Target, a PilZ domain-containing protein from Novosphingobium: MTTKSPQDIYELAAQEDRSAIRQRISIPAGFRASGTKGFQTAVRDLSLSGFSATAISRIPPRTMCWLTLPEMEALPARVIWWEDGLVGCAFEQLLNPTVLETVLARWRSQGSAPGN

Starting binder, a nanobody numbered sequentially along its chain: EVQLVESGGGLVQPGGSLRLSCAASGRTSDIKSMAWFRQAPGQEREFVAGIDLVYGSTLYADSVRGRFTNSRDNSKNTLYLQMNSLRAEDTAVYYCAAGQYPIMTYRIPTSQFDYWGQGTLVTVSS

This is the structural model for those sequences.
Amino acid sequence: MTTKSPQDIYELAAQEDRSAIRQRISIPAGFRASGTKGFQTAVRDLSLSGFSATAISRIPPRTMCWLTLPEMEALPARVIWWEDGLVGCAFEQLLNPTVLETVLARWRSQGSAPGN
Amino acid sequence: EVQLVESGGGLVQPGGSLRLSCAASGRTSDIKSMAWFRQAPGQEREFVAGIDLVYGSTLYADSVRGRFTNSRDNSKNTLYLQMNSLRAEDTAVYYCAAGQYPIMTYRIPTSQFDYWGQGTLVTVSS
Repeated sequence: MTTKSPQDIYELAAQEDRSAIRQRISIPAGFRASGTKGFQTAVRDLSLSGFSATAISRIPPRTMCWLTLPEMEALPARVIWWEDGLVGCAFEQLLNPTVLETVLARWRSQGSAPGN
Repeated sequence: EVQLVESGGGLVQPGGSLRLSCAASGRTSDIKSMAWFRQAPGQEREFVAGIDLVYGSTLYADSVRGRFTNSRDNSKNTLYLQMNSLRAEDTAVYYCAAGQYPIMTYRIPTSQFDYWGQGTLVTVSS
């Protein structure tokens, strides 16, 4: 299989890497909500369908936003929730699974507890 | 706009089983995720199990993994929670929740969900 459906890749990533990724992930990124100048932040959670990132100030749900991961073009998304200094967003289109794999591999810490 | 009604709660002995139902009505075509939360006395509402209606994935809290199963009927309007091997720690009011966005992250806060039921009590006691 040289290609897999986005749904298949999403299911696999969600099942195998969720807790390990959550403990280790901190990806520097640009974040901009519509109508603002944006800011640099850290992505704490990243999947094919969305992300969460540090955002000290509340950002209203349904706000259009853009995430710029290192060395990538801005990705359009929409704010879903804000809670406890985090903003959660859904991408307007699923990420390319190869892009997601590459980003996670680059930023995964060797010091996290993979067996935990 | 969307109404959620939980049912199936009750008193059960440790090791027993219950099946909770959540019937959704109203403008249900915009619902993209559904979940069960629970709240024990003196505790915060905590995530139990969720389903992403766009991508079909299910998620479970570690405390219930392997014992609880989310499912839907052939209709998207009813969510079930099959609870097996029940323990005293599972005693809580169980709430059904629904949201207009898919589940995108491993953190699943209550603010993800727009609509909430009134809850159904599950008591696990001898």

All structures and binding effects here are computed predictions, not measurements.

## Round 1: Tyr101Phe

Q: Is the binder mutation Tyr101Phe predicted to weaken or strengthen binding?

A: Neither; predicted binding is steady. In CDR3, Tyr101 rests against target Arg78 and Ile80. Phenylalanine, the same ring without the hydroxyl, keeps only Ile80, which binder Gln112 now also reaches. The hydroxyl seems dispensable. The starting design remains the parent sequence, the best so far, on which the next mutation is made.

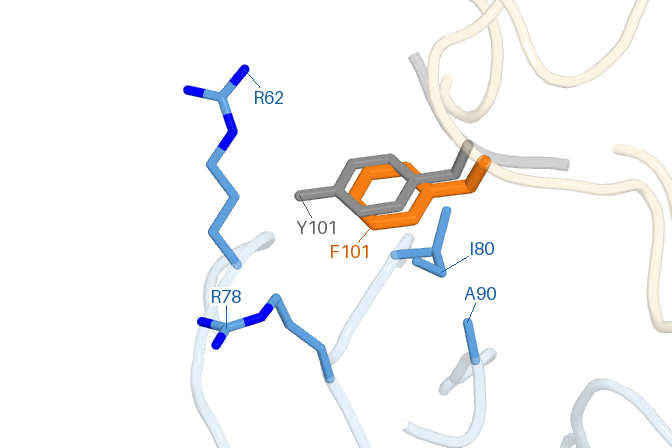
Tyr101Phe, with the old side chain gray, the new one orange, and target Arg62, Arg78, Ile80 and Ala90 blue. Each close-up shows one of several predicted models, with close polar atoms joined by dashes; some don't hold up in repeat predictions, and the text doesn't count them.

## Round 2: Tyr55Trp

Q: Is Tyr55Trp expected to increase affinity for the target?

A: No; no real change is expected. In CDR2, Tyr55 contacts target Tyr10, Ser49 and Leu94, while the bulkier tryptophan retains only Leu94. The binder shifts: its Thr105 gains target Ser52, and its Tyr106 loses target Arg22 and Asp45. These losses carry no evident net cost, and the parent sequence stays.

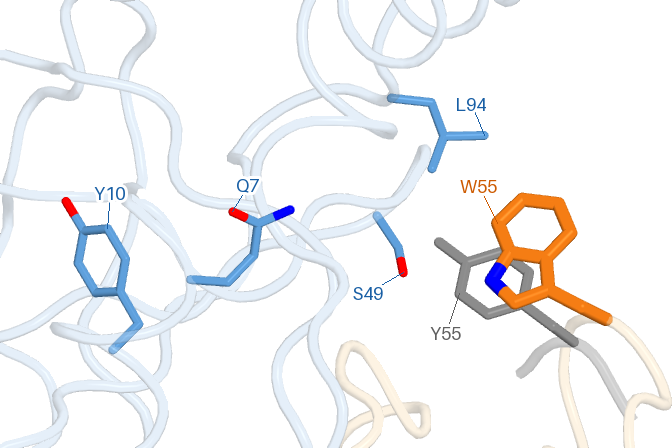
Tyr55Trp with target Gln7, Tyr10, Ser49 and Leu94.

## Round 3: Gly56Lys

Q: Is predicted binding preserved in the Gly56Lys variant?

A: Yes, essentially preserved. Neither residue makes a lasting target contact from this CDR2 position, so the added charge apparently finds no partner. As the binder moves, its Thr105 meets target Ser52 and its Tyr106 leaves target Arg22. The mutation is not kept.

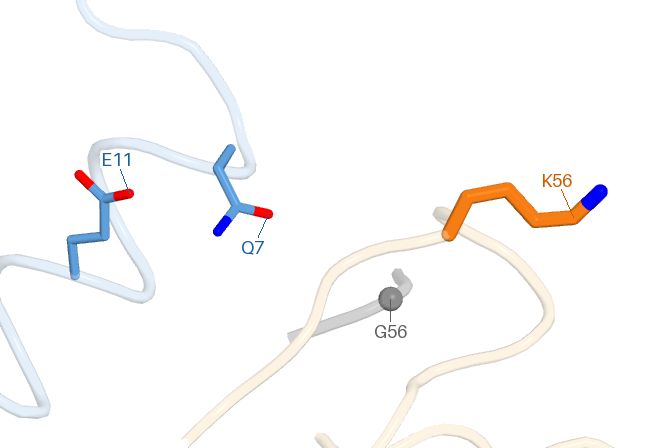
Gly56Lys with target Gln7 and Glu11.

## Round 4: Tyr106Gly

Q: Would Tyr106Gly be predicted to mature affinity?

A: No, computed affinity stays flat. In CDR3, Tyr106 lies against target Arg22 and forms a backbone hydrogen bond with target Asp45. Glycine, in a shifted pose, only grazes target Arg18 and Asp45. The ring appears to bring little net benefit, but the parent sequence is unchanged.

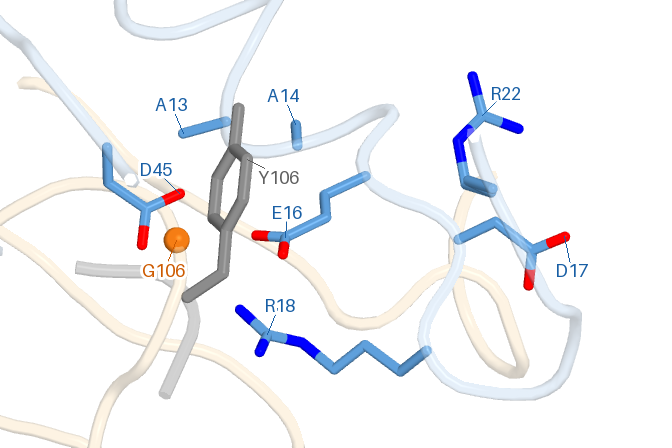
Tyr106Gly with target Arg18, Arg22, Asp45 and nearby residues.

## Round 5: Tyr101Arg

Q: How is Tyr101Arg predicted to fare compared with the parent sequence?

A: It fares worse and is dropped. The variant cannot be placed reliably on the target, so its contacts are unknown. Since phenylalanine is tolerated here, a plausible reading is that target Ile80 favors an aromatic neighbor, while target Arg78 disfavors another positive charge.

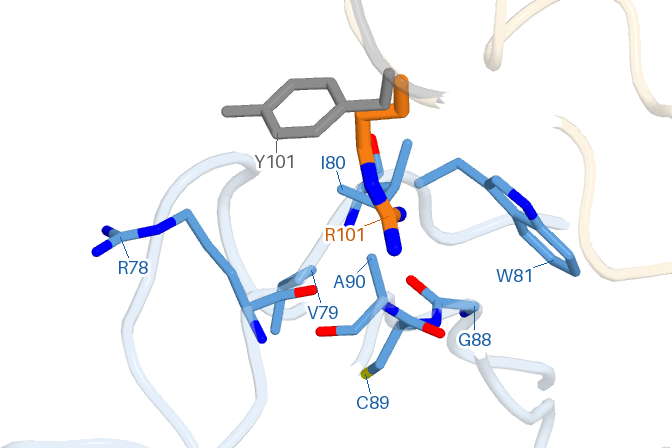
Tyr101Arg overlaid on the parent's pose, with target Arg78, Ile80, Trp81 and Ala90.

## Round 6: Leu59Gly

Q: Do the predictions make Leu59Gly a downgrade from the parent sequence?

A: No, essentially a lateral move. Leu59 in CDR2 has no consistent target contact to give up, and glycine just brushes target Asp17 and Ser19. Binder Thr105 and Tyr106 lose their packing against target Asp45 and Arg22, respectively, without evident penalty. Leucine stays.

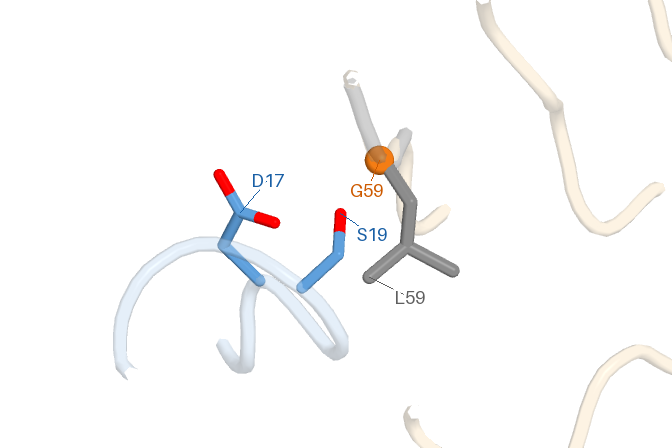
Leu59Gly with target Asp17 and Ser19, the parent binder overlaid on the new pose.

## Round 7: Tyr106Asn

Q: Does Tyr106Asn weaken or strengthen modelled binding?

A: It strengthens it in the model, and the variant becomes the parent sequence. The small polar asparagine gives up packing against target Arg22 but keeps the backbone hydrogen bond to target Asp45. The binder resettles, with its Pro102, Thr105 and Arg107 gaining packing against target Ser49, Ser52 and Asp84, respectively. The benefit may lie in this closer seating of CDR3, which glycine does not produce.

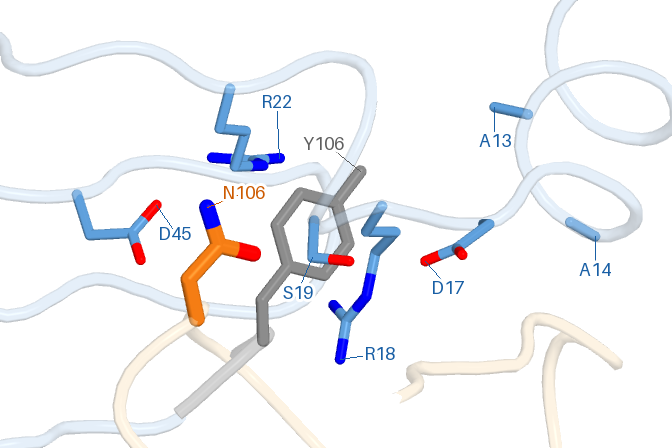
Tyr106Asn with target Asp17, Arg18, Arg22 and Asp45.

## Round 8: Asp114Pro

Q: Is Asp114Pro expected to increase affinity?

A: No; a large decrease is expected, and aspartate stays. Asp114, late in CDR3, only skims target Arg62, and the variant has no dependable pose. So faint a contact hardly explains the loss. Proline removes a negative charge near that arginine and restricts the backbone, which may distort the loop.

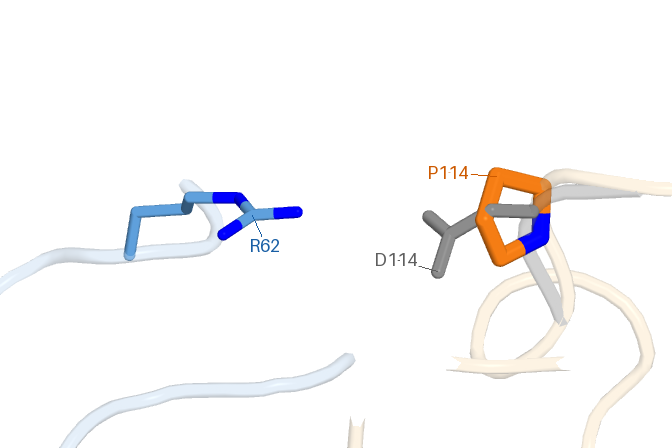
Asp114Pro overlaid on the parent's pose, with target Arg62.

## Round 9: Ile103Glu

Q: Is modelled binding preserved in the Ile103Glu variant?

A: No, it is predicted to fall sharply. Ile103 in CDR3 forms a backbone hydrogen bond with target Ser49, whereas the variant finds no convincing placement. Glutamate could in principle make the same backbone bond, so the trouble probably comes from replacing a hydrophobic side chain with a charge that is costly to bury. The mutation is discarded.

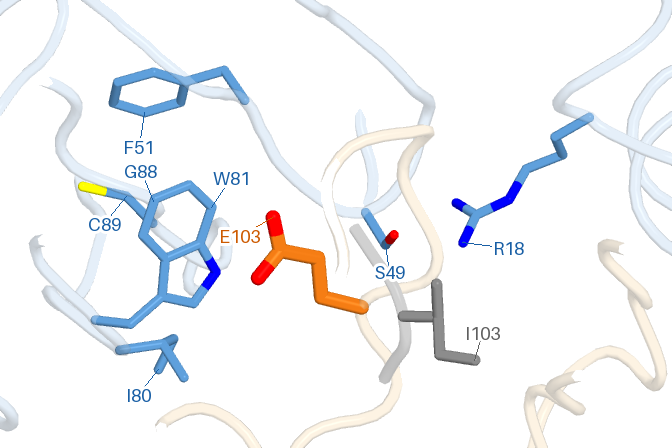
Ile103Glu overlaid on the parent's pose, with target Arg18, Ser49, Phe51 and Ile80.

## Round 10: Thr58Val

Q: Would Thr58Val count as affinity-maturing in the model?

A: No, predicted affinity stays level. Thr58 in CDR2 lightly touches target Asp17 and Arg18, and valine is similarly loose against target Glu16, Asp17 and Ser19. Swapping a hydroxyl for a methyl preserves size and branching, which may be enough at this edge. Threonine is retained.

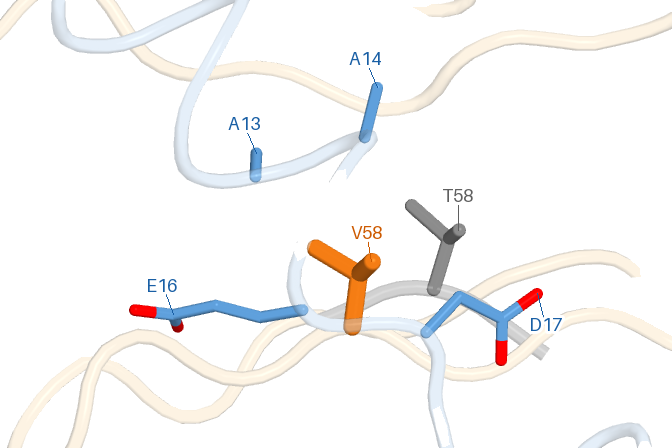
Thr58Val with target Ala13, Ala14, Glu16 and Asp17.

## Round 11: Met104Leu

Q: How does Met104Leu compare with the parent sequence in the predictions?

A: It fares worse. Met104 in CDR3 nestles against target Gly50, Ile80, Cys89 and Ala90, with a backbone hydrogen bond to target Ser47. Leucine keeps all but Gly50. Binder Asn106 also loses its bond to target Asp45, and binder Arg107 trades packing against target Asp84 for Leu86. Branched leucine may fit less easily than flexible methionine and unsettle the loop. Methionine stays.

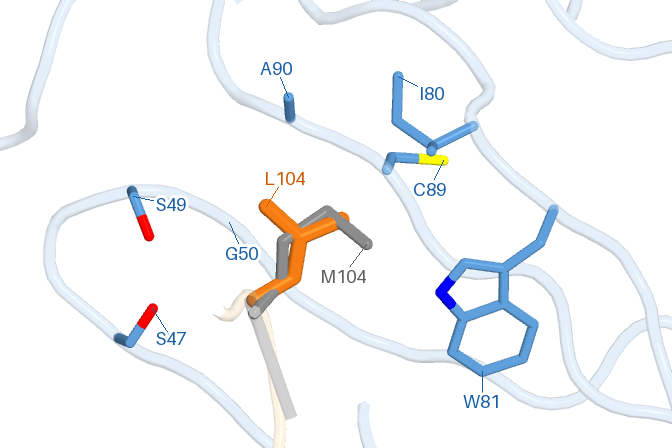
Met104Leu with target Ser47, Gly50, Ile80, Cys89 and Ala90.

## Round 12: Thr58Arg

Q: Should Thr58Arg be considered a predicted downgrade?

A: Yes, a downgrade, so it is dropped. Arginine exchanges threonine's faint contacts with target Asp17 and Arg18 for a faint one with Gln15. The binder shifts, and target Ser49 loses both the packing of binder Pro102 and the backbone hydrogen bond from binder Ile103. Unlike compact valine, a long charged side chain here seems to disturb the seating of CDR3.

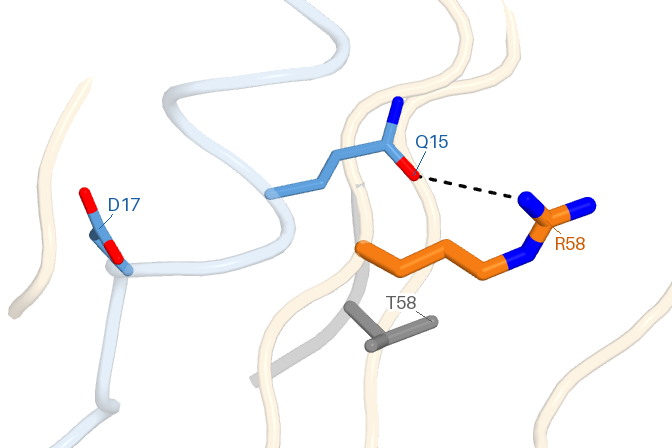
Thr58Arg with target Gln15 and Asp17.

## Round 13: Tyr55Trp with Asn106

Q: Is Tyr55Trp predicted to weaken or strengthen binding now that the parent sequence carries Asn106?

A: It weakens predicted binding and is not adopted. Tyrosine sits against target Ser49 and Leu94, but tryptophan leaves both for target Pro6. Binder Gln112 gains target Ile80, while binder Arg107 loses packing against target Asp84. In round 2 the same mutation keeps Leu94 and is neutral, suggesting that tolerance for the larger ring depends on the rest of the binder.

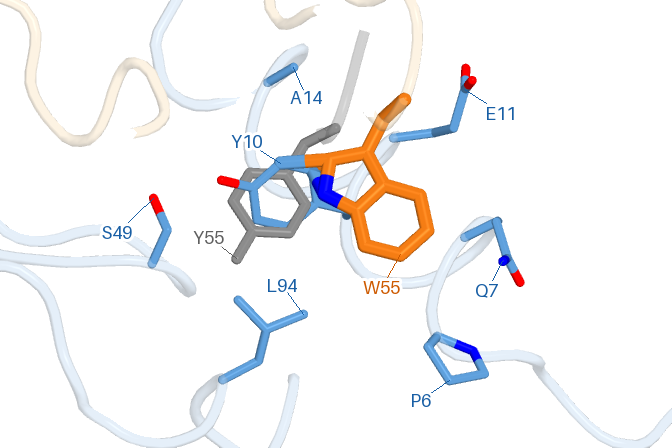
Tyr55Trp with target Pro6, Tyr10, Ser49 and Leu94.

## Round 14: Gln100Leu

Q: Is Gln100Leu expected to increase affinity?

A: Yes, an increase is expected, and Leu100 joins the parent sequence. Both residues make only glancing contact with target Arg62 from this CDR3 position, but neighboring binder Tyr101 now leans on that arginine. The hydrophobic leucine may therefore act indirectly, by helping to position the ring.

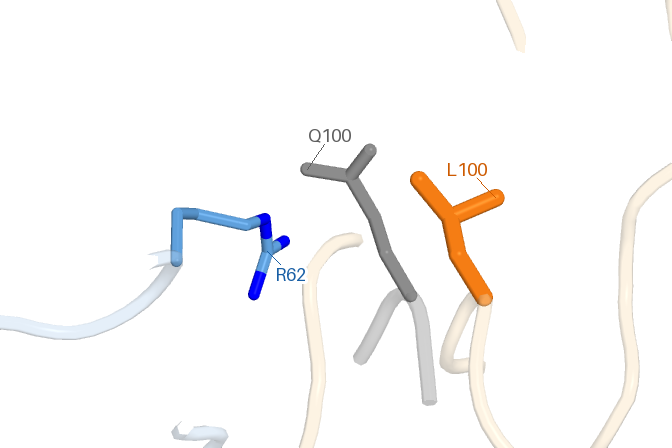
Gln100Leu with target Arg62.

## Round 15: Met104Phe

Q: Is predicted binding preserved with Met104Phe?

A: No, it is reduced, and methionine is kept. Phenylalanine retains the backbone hydrogen bond to target Ser47 and the packing against target Ser49, Gly50, Ile80, Gly88, Cys89 and Ala90, so its own contacts do not explain the result. Binder Tyr101 does lose target Arg62. Like leucine, the rigid ring may be accommodated at a cost elsewhere in the loop.

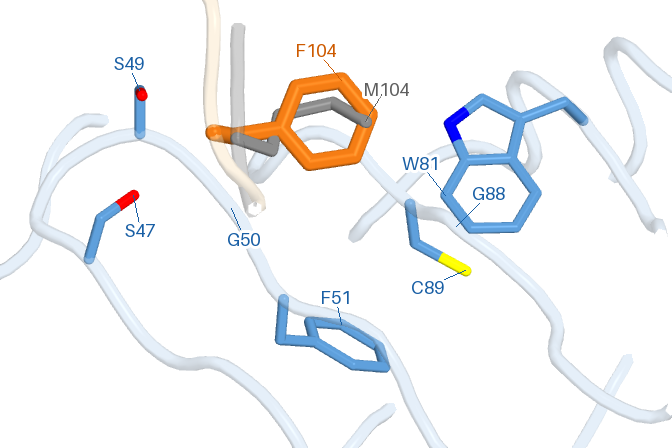
Met104Phe with target Ser47, Ser49, Gly50, Gly88 and Cys89.

## Round 16: Tyr55Leu

Q: Would Tyr55Leu be predicted to mature affinity?

A: Yes, computed affinity improves greatly, and the mutation is carried forward. Tyrosine contacts target Leu94, whereas leucine settles against target Leu48 and binder Val54 takes over Leu94. Binder Gln112 also gains packing against target Trp81. A smaller aliphatic side chain plausibly lets CDR2 fit this hydrophobic patch better than either tyrosine or tryptophan does.

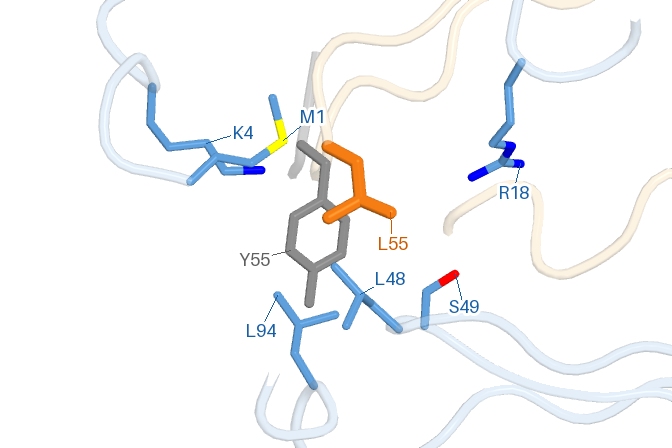
Tyr55Leu with target Leu48, Ser49, Leu94 and nearby residues.

## Round 17: Asp52Asn

Q: How is Asp52Asn predicted to fare relative to the parent sequence?

A: It fares better and becomes the parent sequence. Asp52 in CDR2 forms a salt bridge with target Arg18, while neutral asparagine hydrogen-bonds to target Ser49. The pose changes, removing a backbone hydrogen bond between binder Thr58 and target Arg18, along with the packing of binder Leu59 and Tyr60 against target Ser19 and Asp17. Given these losses, contacts alone do not account for the gain; an amide may simply be cheaper to bury than a carboxylate.

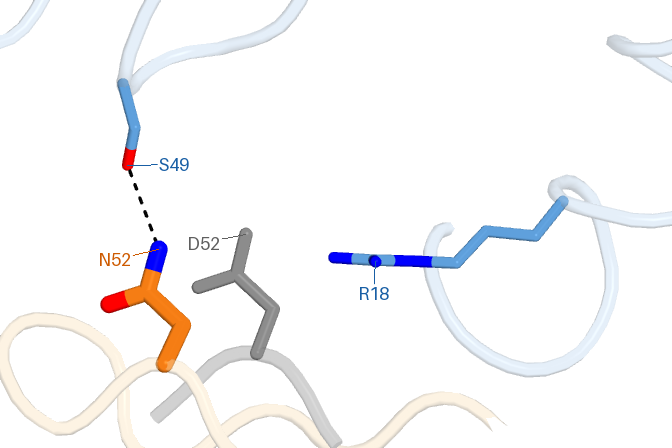
Asp52Asn with target Arg18 and Ser49.

## Round 18: Asn106Ser

Q: Is Asn106Ser a predicted downgrade from the parent sequence?

A: No, essentially a sideways step. Asn106 by now touches target Arg22 as well as making its backbone hydrogen bond to target Asp45. Serine instead meets target Ile21, in a shifted pose that brings binder Arg65 near the like-charged target Arg18. The contacts do not show why this costs so little, but either small polar residue seems acceptable. Asparagine stays.

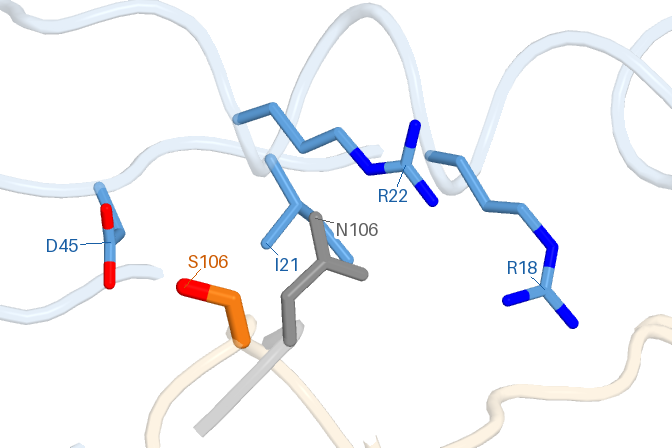
Asn106Ser with target Arg18, Ile21, Arg22 and Asp45.

## The resulting design

The best design carries Asp52Asn, Tyr55Leu, Gln100Leu and Tyr106Asn. Its interface is modelled with confidence, and it is predicted to bind far better than the start.

Final sequence: EVQLVESGGGLVQPGGSLRLSCAASGRTSDIKSMAWFRQAPGQEREFVAGINLVLGSTLYADSVRGRFTNSRDNSKNTLYLQMNSLRAEDTAVYYCAAGLYPIMTNRIPTSQFDYWGQGTLVTVSS

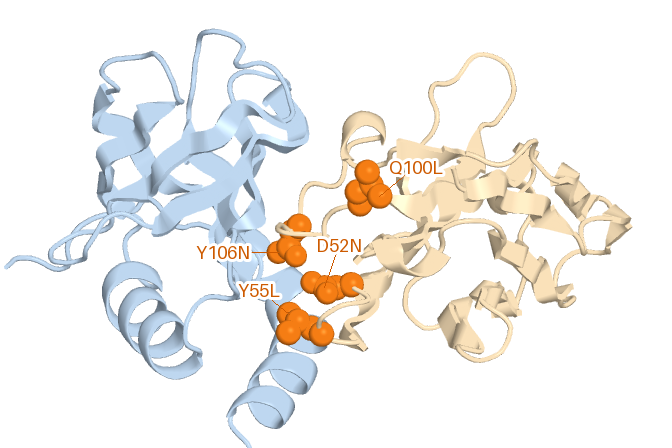
The whole final complex, with the target pale blue, the binder pale orange and the side chains that differ from the start as orange spheres.

## What this target wants

The predictions favor an interface built around CDR3. Binder Met104 sits among target Ser49, Gly50, Ile80 and Gly88 to Ala90, where methionine outperforms both leucine and phenylalanine. Binder position 101 suits an aromatic ring against target Arg62, Arg78 and Ile80, with leucine preferred over glutamine at 100. Position 106, near target Arg22 and Asp45, does best with a small polar side chain.

Other contacts are modelled but not probed by mutation. Binder Thr105 lies against target Asp45, Phe51 and Ser52, binder Arg107 forms a salt bridge with target Asp84, and binder Pro109, Ser111 and Gln112 together engage target Trp81 and Glu83.

In CDR2, the predictions favor aliphatic side chains, Val54 and Leu55, on the patch formed by target Leu48 and Leu94, and a neutral amide at 52 that bonds to target Ser49. Binder positions 56 and 59 tolerate the mutations tried, and 58 accepts threonine or valine.

The predictions argue against tryptophan at binder position 55 and arginine at 58 or 101. They argue most strongly against glutamate in place of hydrophobic Ile103, and against proline in place of Asp114, which in the final model forms a salt bridge with target Arg62.